Case study: a two-part minibinder on a DUF3396 domain-containing protein

The target is a DUF3396 domain-containing protein from Acinetobacter, and the binder is a minibinder of 70 residues. Every structure and every outcome below is a prediction model's view of the interface, not a laboratory measurement.

Target sequence: MYFKTEEEYKFWAEQQEQGAIGGGLFAKGGPEDYVGAIPAIRAVLYFKEGFSDDMREAIAQCFDDYQTYAKDHLTWLWQDEPPKGERENIAYSDAKPIRESLKNYSPMKAFYFLYISGKEKFATGAWEFAVGGVSKWRCEMGIYQSCLTFSMPIEWVEENTKIFIELFIKFANRLKAKHGYAGYA

Starting design: MSEKERKRKLFEKMVEELAKHLNEDQRKELYKLAEEAKEKDAIGQILQWFPDDDDDDNKIKLTYSPKLNN

Here is the predicted structure of the unmutated complex.
Amino acid sequence: MYFKTEEEYKFWAEQQEQGAIGGGLFAKGGPEDYVGAIPAIRAVLYFKEGFSDDMREAIAQCFDDYQTYAKDHLTWLWQDEPPKGERENIAYSDAKPIRESLKNYSPMKAFYFLYISGKEKFATGAWEFAVGGVSKWRCEMGIYQSCLTFSMPIEWVEENTKIFIELFIKFANRLKAKHGYAGYA
Amino acid sequence: MSEKERKRKLFEKMVEELAKHLNEDQRKELYKLAEEAKEKDAIGQILQWFPDDDDDDNKIKLTYSPKLNN
């Protein structure tokens, strides 16, 4: 969905700021990057290590469990600073398993993967899985945290509330999360 | 059903599911926070999870958070 006028853009930006609609209004810029604010229930988990083999396996297991419910809805992967020869934006159907992609990142390199369900690139949709892992040296500085987020449609969570909460708790335990929250986005 | 009522019902379901994973003291705190959120007119409340508790029996620690960034 694209805005035709600046007034339309300002209206929807205001709705998002007031919490009347969930999700990010824009991915990376102004109105031409509008991703659509699609109401969802979102969980956010902060954890310390993104670089260790054990934590990267935990991340992959979290995505495996999330994909059980989301795989038919996911459309795009965006990855920050991918290895040489790989693209930042990949159709989900062409993406390697996250477990394999993580092997291309040394412990000294941060990573960020964003899986979305929108029709267009950077259109988040109600199904989203994002994980950012800090490098070992940033973790050792003591002021940086890794973050995992996931979301499902509100209607889905209304019908599958137990599953959503169990995933939130399961992911928190696997990641040894320092804190987290979940709610409307 | 109104949108406000729908949100309140889902919030209550999420609280009940979370409560199943809590001990008695944590459950009391959860229900206290949940009632306060309802009295403040269903501000989209964020369930907080906070695993670095001094009590080894507690994997989840609840704190009230303000509404998501405006």

The starting design sits on the target in two parts. Its first helix lies along a target helix running from I154 to N173. Near one end, R6 forms salt bridges with target E155 and E158, and the side chain of K13 hydrogen-bonds to the backbone of E158. L10 rests on I41, V157 and E158, M14 on T161, F164 and I165, and L18 and H21 both on I169. The binder's first strand, around I46 to W49, runs beside the target strand K178 to Y184, where L47 and W49 make backbone hydrogen bonds with A182 and G180. The loop after it, with F50 and P51, covers A177, K178 and H179. Each variant below starts from the best design so far.

1. If Q48→V + D56→G is made, the binder is predicted to bind the target better. Q48, in the first strand, only grazes target G180 and Y181; V48 lies against F168 and makes a backbone hydrogen bond with G180. Residue 56, in a loop, has no steady target contact either way. The pose shifts: M14 gains I41 and A182, while W49 gives up F168 and A172. A likely reason is that nonpolar valine suits F168 better than polar glutamine does, though the two substitutions are not separated. Both are carried forward.

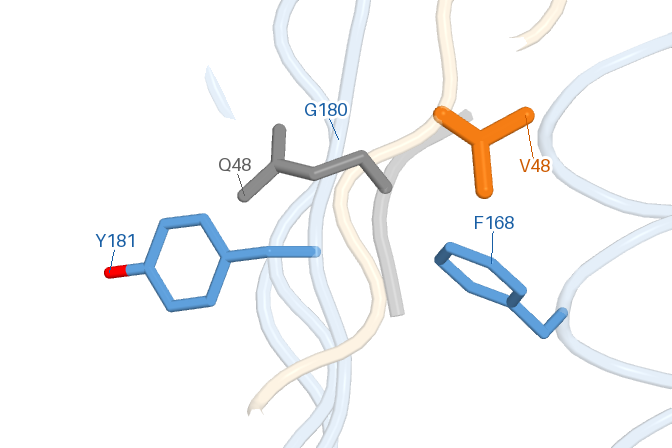
Q48→V near target F168, G180 and Y181, with the old side chain gray, the new one orange and the target's residues blue. The close-ups each come from a single predicted structure, whose polar contacts are dashed; a bond that most other predictions lack is treated as absent in the text.

2. Entry for D25→E + S65→G. Predicted outcome: no change in affinity. D25 is in the binder's second helix and S65 in its second strand, and neither residue has a steady target contact before or after. The one difference at the interface is that F50 no longer touches target L45. With both sites away from the target, a small effect is unsurprising. The best design so far stays as it was.

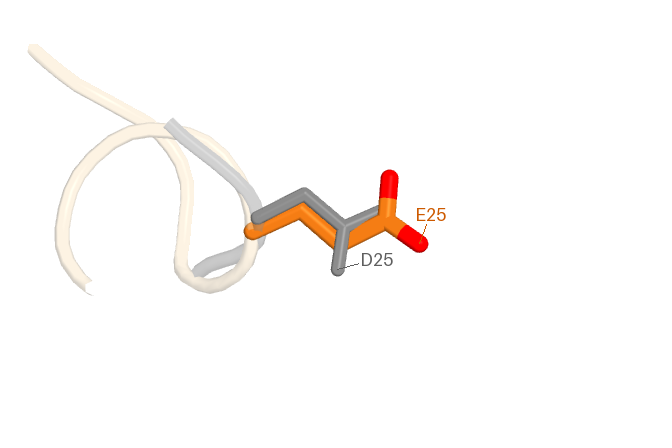
D25→E, with the old binder laid onto the new pose and no target residue close enough to be drawn.

3. If F50→Y + D52→E is made, binding to the target is likely to be comparable. F50 lies against target L45, F168, A172, A177 and H179, while Y50 keeps only H179 and loses the backbone hydrogen bond with K178. D52 forms a salt bridge with K178 that E52 does not, despite its equal charge. Elsewhere, W49 gains A172, P51 gains A177 and L47 gains a backbone hydrogen bond with Y181. These gains may offset the losses. Neither substitution is kept.

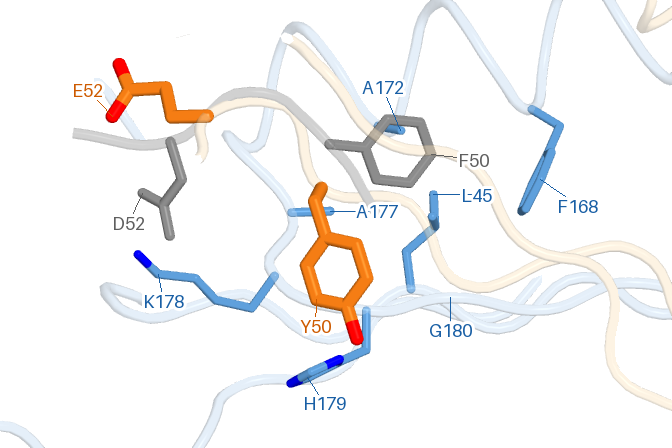
F50→Y and D52→E beside target L45, F168, A172, A177, K178, H179 and G180.

4. L10→V + L18→D + I46→V is likely a severe setback, by prediction. In the best design so far, L10 covers target I41, V157, E158 and Y184, L18 sits on I169, and I46 makes a backbone hydrogen bond with A182. For the variant, the model offers no placement it trusts, so no new contacts can be read. A charged aspartate facing I169 is one plausible cause, but the three substitutions cannot be told apart. None is kept.

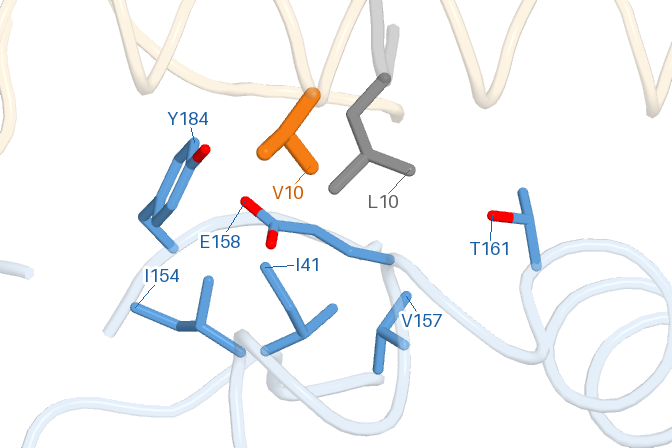
L10→V beside target I41, I154, V157, E158, T161 and Y184.

5. If K7→R + L47→E + V48→T is made, the binder is predicted to bind the target equally well. R7 keeps K7's contact with target Y184 and adds F11 and W12. E47 hydrogen-bonds with H179, where L47 only brushes G180 and Y181. T48 keeps the backbone hydrogen bond with G180 but loses V48's contact with F168, perhaps because threonine is more polar. Gains and losses appear to balance, and the best design so far is unchanged.

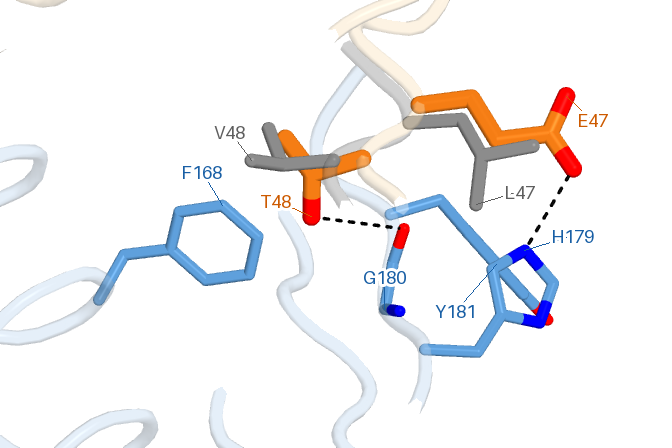
L47→E and V48→T near target F168, H179, G180 and Y181, with the old binder laid onto the new pose.

6. Entry for L18→Y + H21→Y. Predicted outcome: no change in affinity. Both positions are on the first helix and both original side chains rest on target I169. Each tyrosine keeps that contact and reaches I165 as well. The larger aromatic rings probably account for the added reach, yet it brings no predicted benefit. The substitutions are not carried forward.

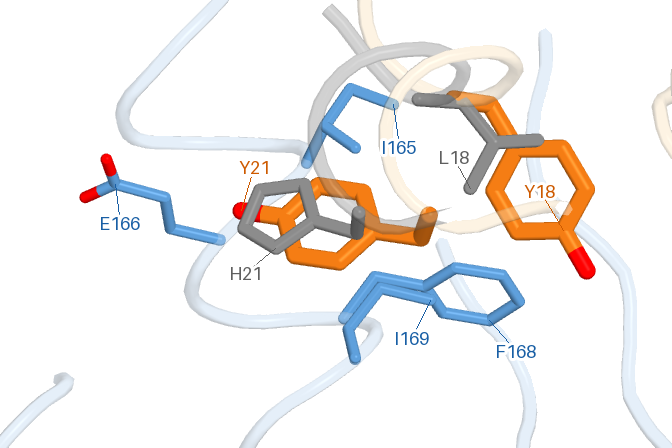
L18→Y and H21→Y beside target I165, E166, F168 and I169.

7. If E12→D + H21→F + Q45→N is made, binding to the target is likely to be better. H21 touches only target I169; F21 covers I165, E166 and I169. Q45, in the first strand, contacts Y181, A182 and G183, and its side chain hydrogen-bonds to the backbone of Y184, whereas N45 retains only A182. Residue 12 has no steady target contact in either form. Phenylalanine's nonpolar ring plausibly suits the two isoleucines, but no variant isolates it. All three substitutions are carried forward.

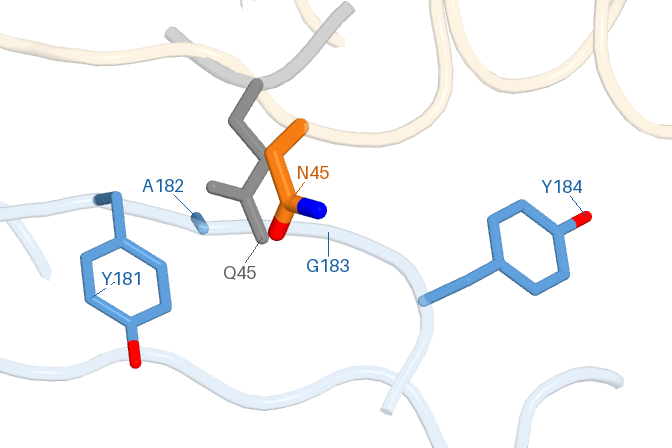
Q45→N near target Y181, A182, G183 and Y184, with the old binder laid onto the new pose.

8. E16→K + L18→A + D57→K is likely a setback, according to the model. L18 rests on target I165 and I169; A18 just reaches I165. Residues 16 and 57 have no steady target contact before or after. F50 also loses L45 and H179. Alanine's smaller side chain offers less surface to the isoleucines, which may contribute, although the change at F50 could matter as much. The best design so far stands.

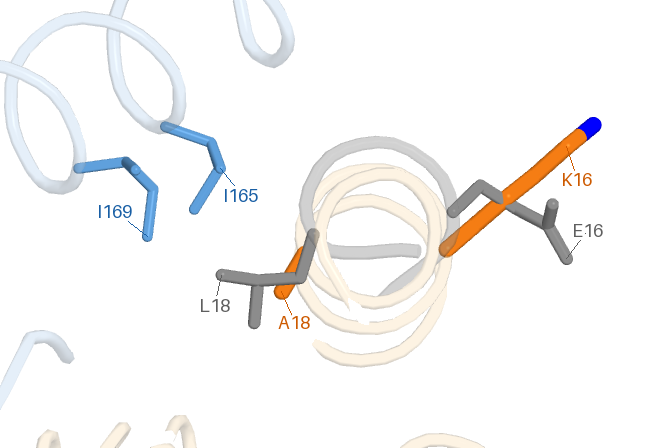
E16→K and L18→A near target I165 and I169.

9. If L10→R + N45→H + F50→W is made, the binder is predicted to bind the target much worse. L10 sits among target I41, V157, E158 and Y184, N45 touches A182, and F50 covers L45, A172, A177, K178 and H179 while making a backbone hydrogen bond with K178. The variant's modelled placement is too uncertain to show what replaces these contacts. Putting a charged arginine where leucine meets I41 and V157 is a possible cause, not an isolated one. None of the three is kept.

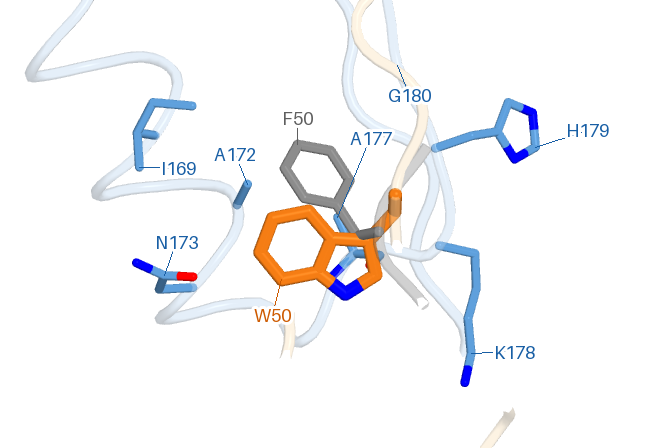
F50→W near target I169, A172, N173, A177, K178, H179 and G180, with the variant laid onto the earlier design's pose.

10. Entry for K13→E + N45→L + I46→L + F50→M. Predicted outcome: a large loss of affinity. E13 still touches target T161 but loses K13's side-chain hydrogen bond to the backbone of E158. M50 loses every steady contact F50 had. L45 moves from A182 to Y184, and L46 touches Y181 but lacks I46's backbone hydrogen bond with A182. The pose shifts, and although L47 gains F168 and A182, L10 loses I41. A negative charge at 13, near acidic E158, may be unfavorable. The best design so far is retained.

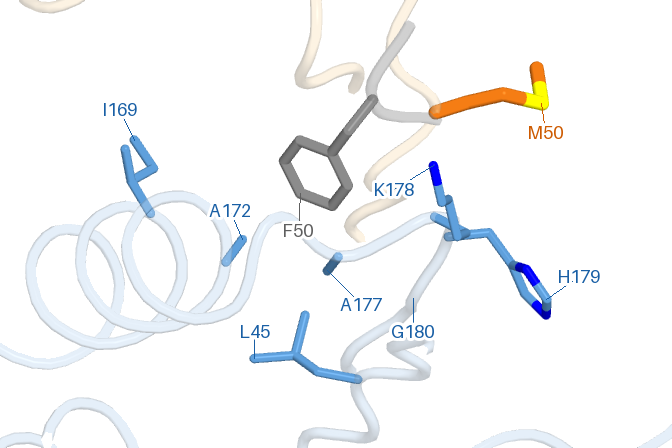
F50→M near target L45, I169, A172, A177, K178, H179 and G180.

11. If R6→L + L18→W + G44→M + W49→H is made, binding to the target is likely to be far poorer. R6 has a salt bridge with target E158, L18 rests on I165 and I169, G44 makes a backbone hydrogen bond with Y184, and W49 lies against H179. The model settles on no dependable arrangement for the variant. Uncharged leucine cannot replace the salt bridge of R6, which may be part of the loss; the other three substitutions remain equally open to suspicion. None is kept.

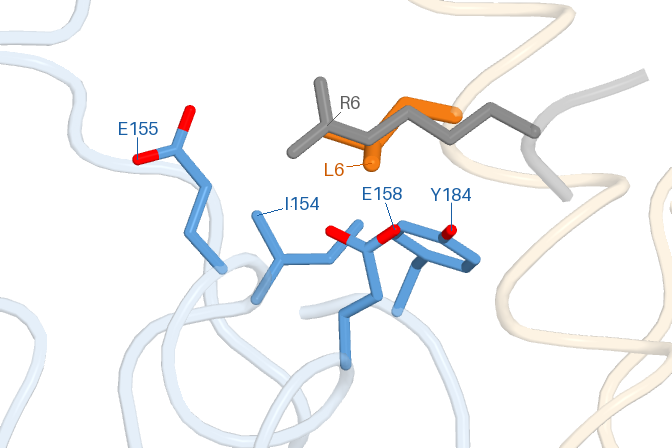
R6→L beside target I154, E155, E158 and Y184.

12. W49→R + F50→Y + N58→V is likely a setback, by prediction. W49 rests on target H179, while R49 makes only slight contact with K178 and H179. Y50 keeps A172, A177, K178 and the backbone hydrogen bond with K178, and adds N173, including a side-chain hydrogen bond to its backbone; it loses L45 and H179. V58 just meets N173, and L47 loses Y181. Arginine's positive charge near K178, also positive, is a possible drawback. The best design so far does not change.

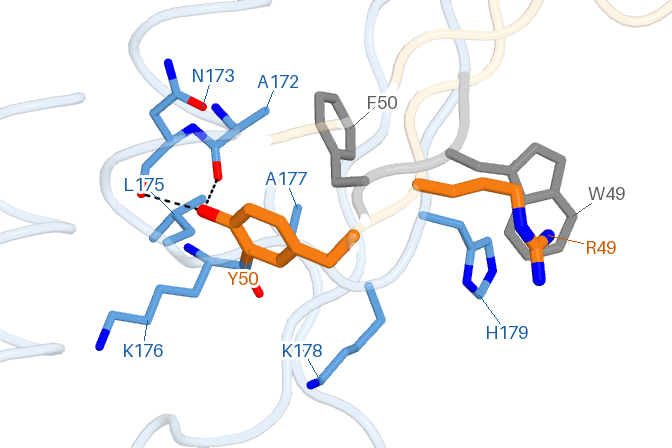
W49→R and F50→Y beside target A172, N173, L175, K176, A177, K178 and H179.

13. If L18→A + F50→Y + D57→K + N58→V is made, the binder is predicted to bind the target better. A18 again gives up I169, and Y50 exchanges F50's broad contacts for K176 and a backbone hydrogen bond with A177. V58 now lies against A172 and N173, where N58 had no steady contact, and K57 just touches N173. I43 gains Y184, I46 gains F168 and V48 gains A172. Nonpolar valine facing A172 may help, but the credit belongs to the set. All four substitutions are carried forward.

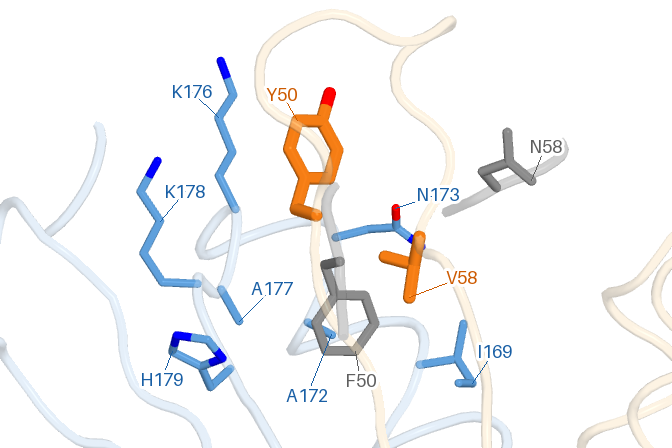
F50→Y and N58→V near target I169, A172, N173, K176, A177, K178 and H179.

14. Entry for R8→F + K40→E + W49→R. Predicted outcome: loss of affinity. Residues 8 and 40 have no steady target contact in either form. W49 now makes only light contact with target A177, K178 and H179, and R49 keeps just the first two, also lightly. So small a change hardly explains the result, though arginine's charge near K178 may again be unhelpful. The best design so far stays in place.

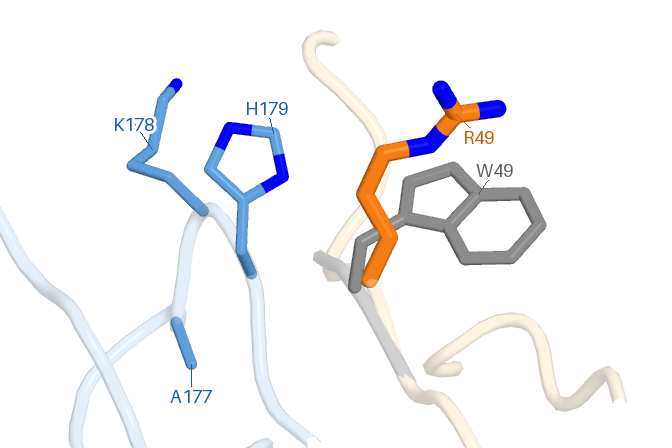
W49→R near target A177, K178 and H179.

15. If L30→F + Y64→K is made, binding to the target is likely to be much poorer. L30 is in the second helix and Y64 in the second strand; neither has a steady target contact before or after. The pose nevertheless shifts: L10 and I43 lose target Y184 and N45 loses Y181, while F21 gains I165 and I46 gains G183. These mixed contacts do not explain so large a drop. Changes in size and charge might disturb the binder's own fold, but that is conjecture. Neither substitution is kept.

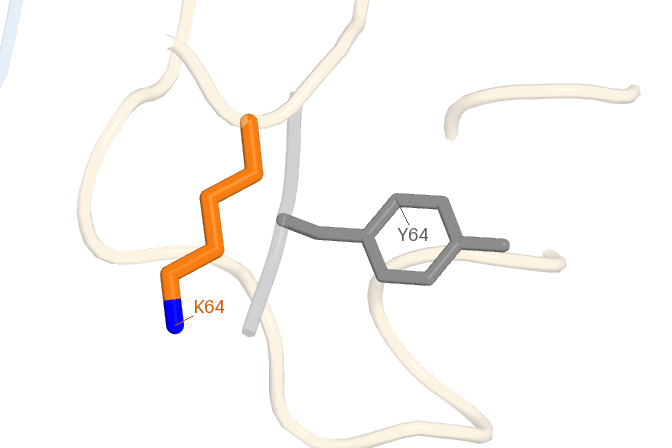
Y64→K, with the old binder laid onto the new pose and no target residue close enough to be drawn.

The best design overall is the one reached with the thirteenth variant, and it is predicted to bind far better than the starting design. It combines Q48→V, D56→G, E12→D, H21→F, Q45→N, L18→A, F50→Y, D57→K and N58→V.

Final design: MSEKERKRKLFDKMVEEAAKFLNEDQRKELYKLAEEAKEKDAIGNILVWYPDDDDGKVKIKLTYSPKLNN

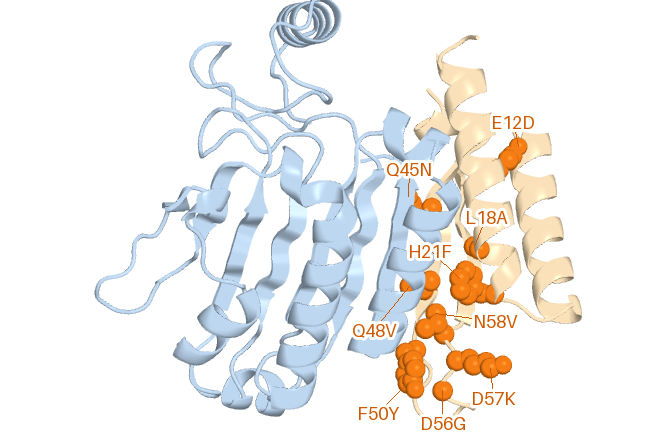
The whole final complex, with the target pale blue, the binder pale orange and the side chains that differ from the start shown as orange spheres.

What this target wants from a binder, as the predictions favor it, is a helix and a strand working together. On the helix, keep a positive charge at 6 for target E155 and E158, and lysine at 13 for the backbone of E158. Keep leucine at 10, facing I41 and V157, and M14, which rests on I41, T161, F164 and I165. Position 21 favors a nonpolar aromatic against E166 and I169. Position 18 is less clear: alanine appears in one poorer variant and one better one, tyrosine is neutral in company, and aspartate and tryptophan appear only in much poorer sets.

On the strand, I46 and V48 supply nonpolar contact with F168 and backbone hydrogen bonds with A182 and G180; threonine at 48 is tolerated in company. Asparagine at 45 is acceptable, while histidine and leucine there occur only in failing combinations. In the loops, D52 offers a salt bridge to K178, and a small nonpolar residue at 58 can meet A172. Tyrosine at 50 depends on its partners, having appeared in comparable, poorer and better variants.

The predictions advise against arginine at 49, present in two poorer variants, and give reason for caution over charge at 10, an acid at 13 and the loss of R6, though each was tried only alongside other changes. Residues far from the target deserve care too, since L30 and Y64 were altered together at a large predicted cost.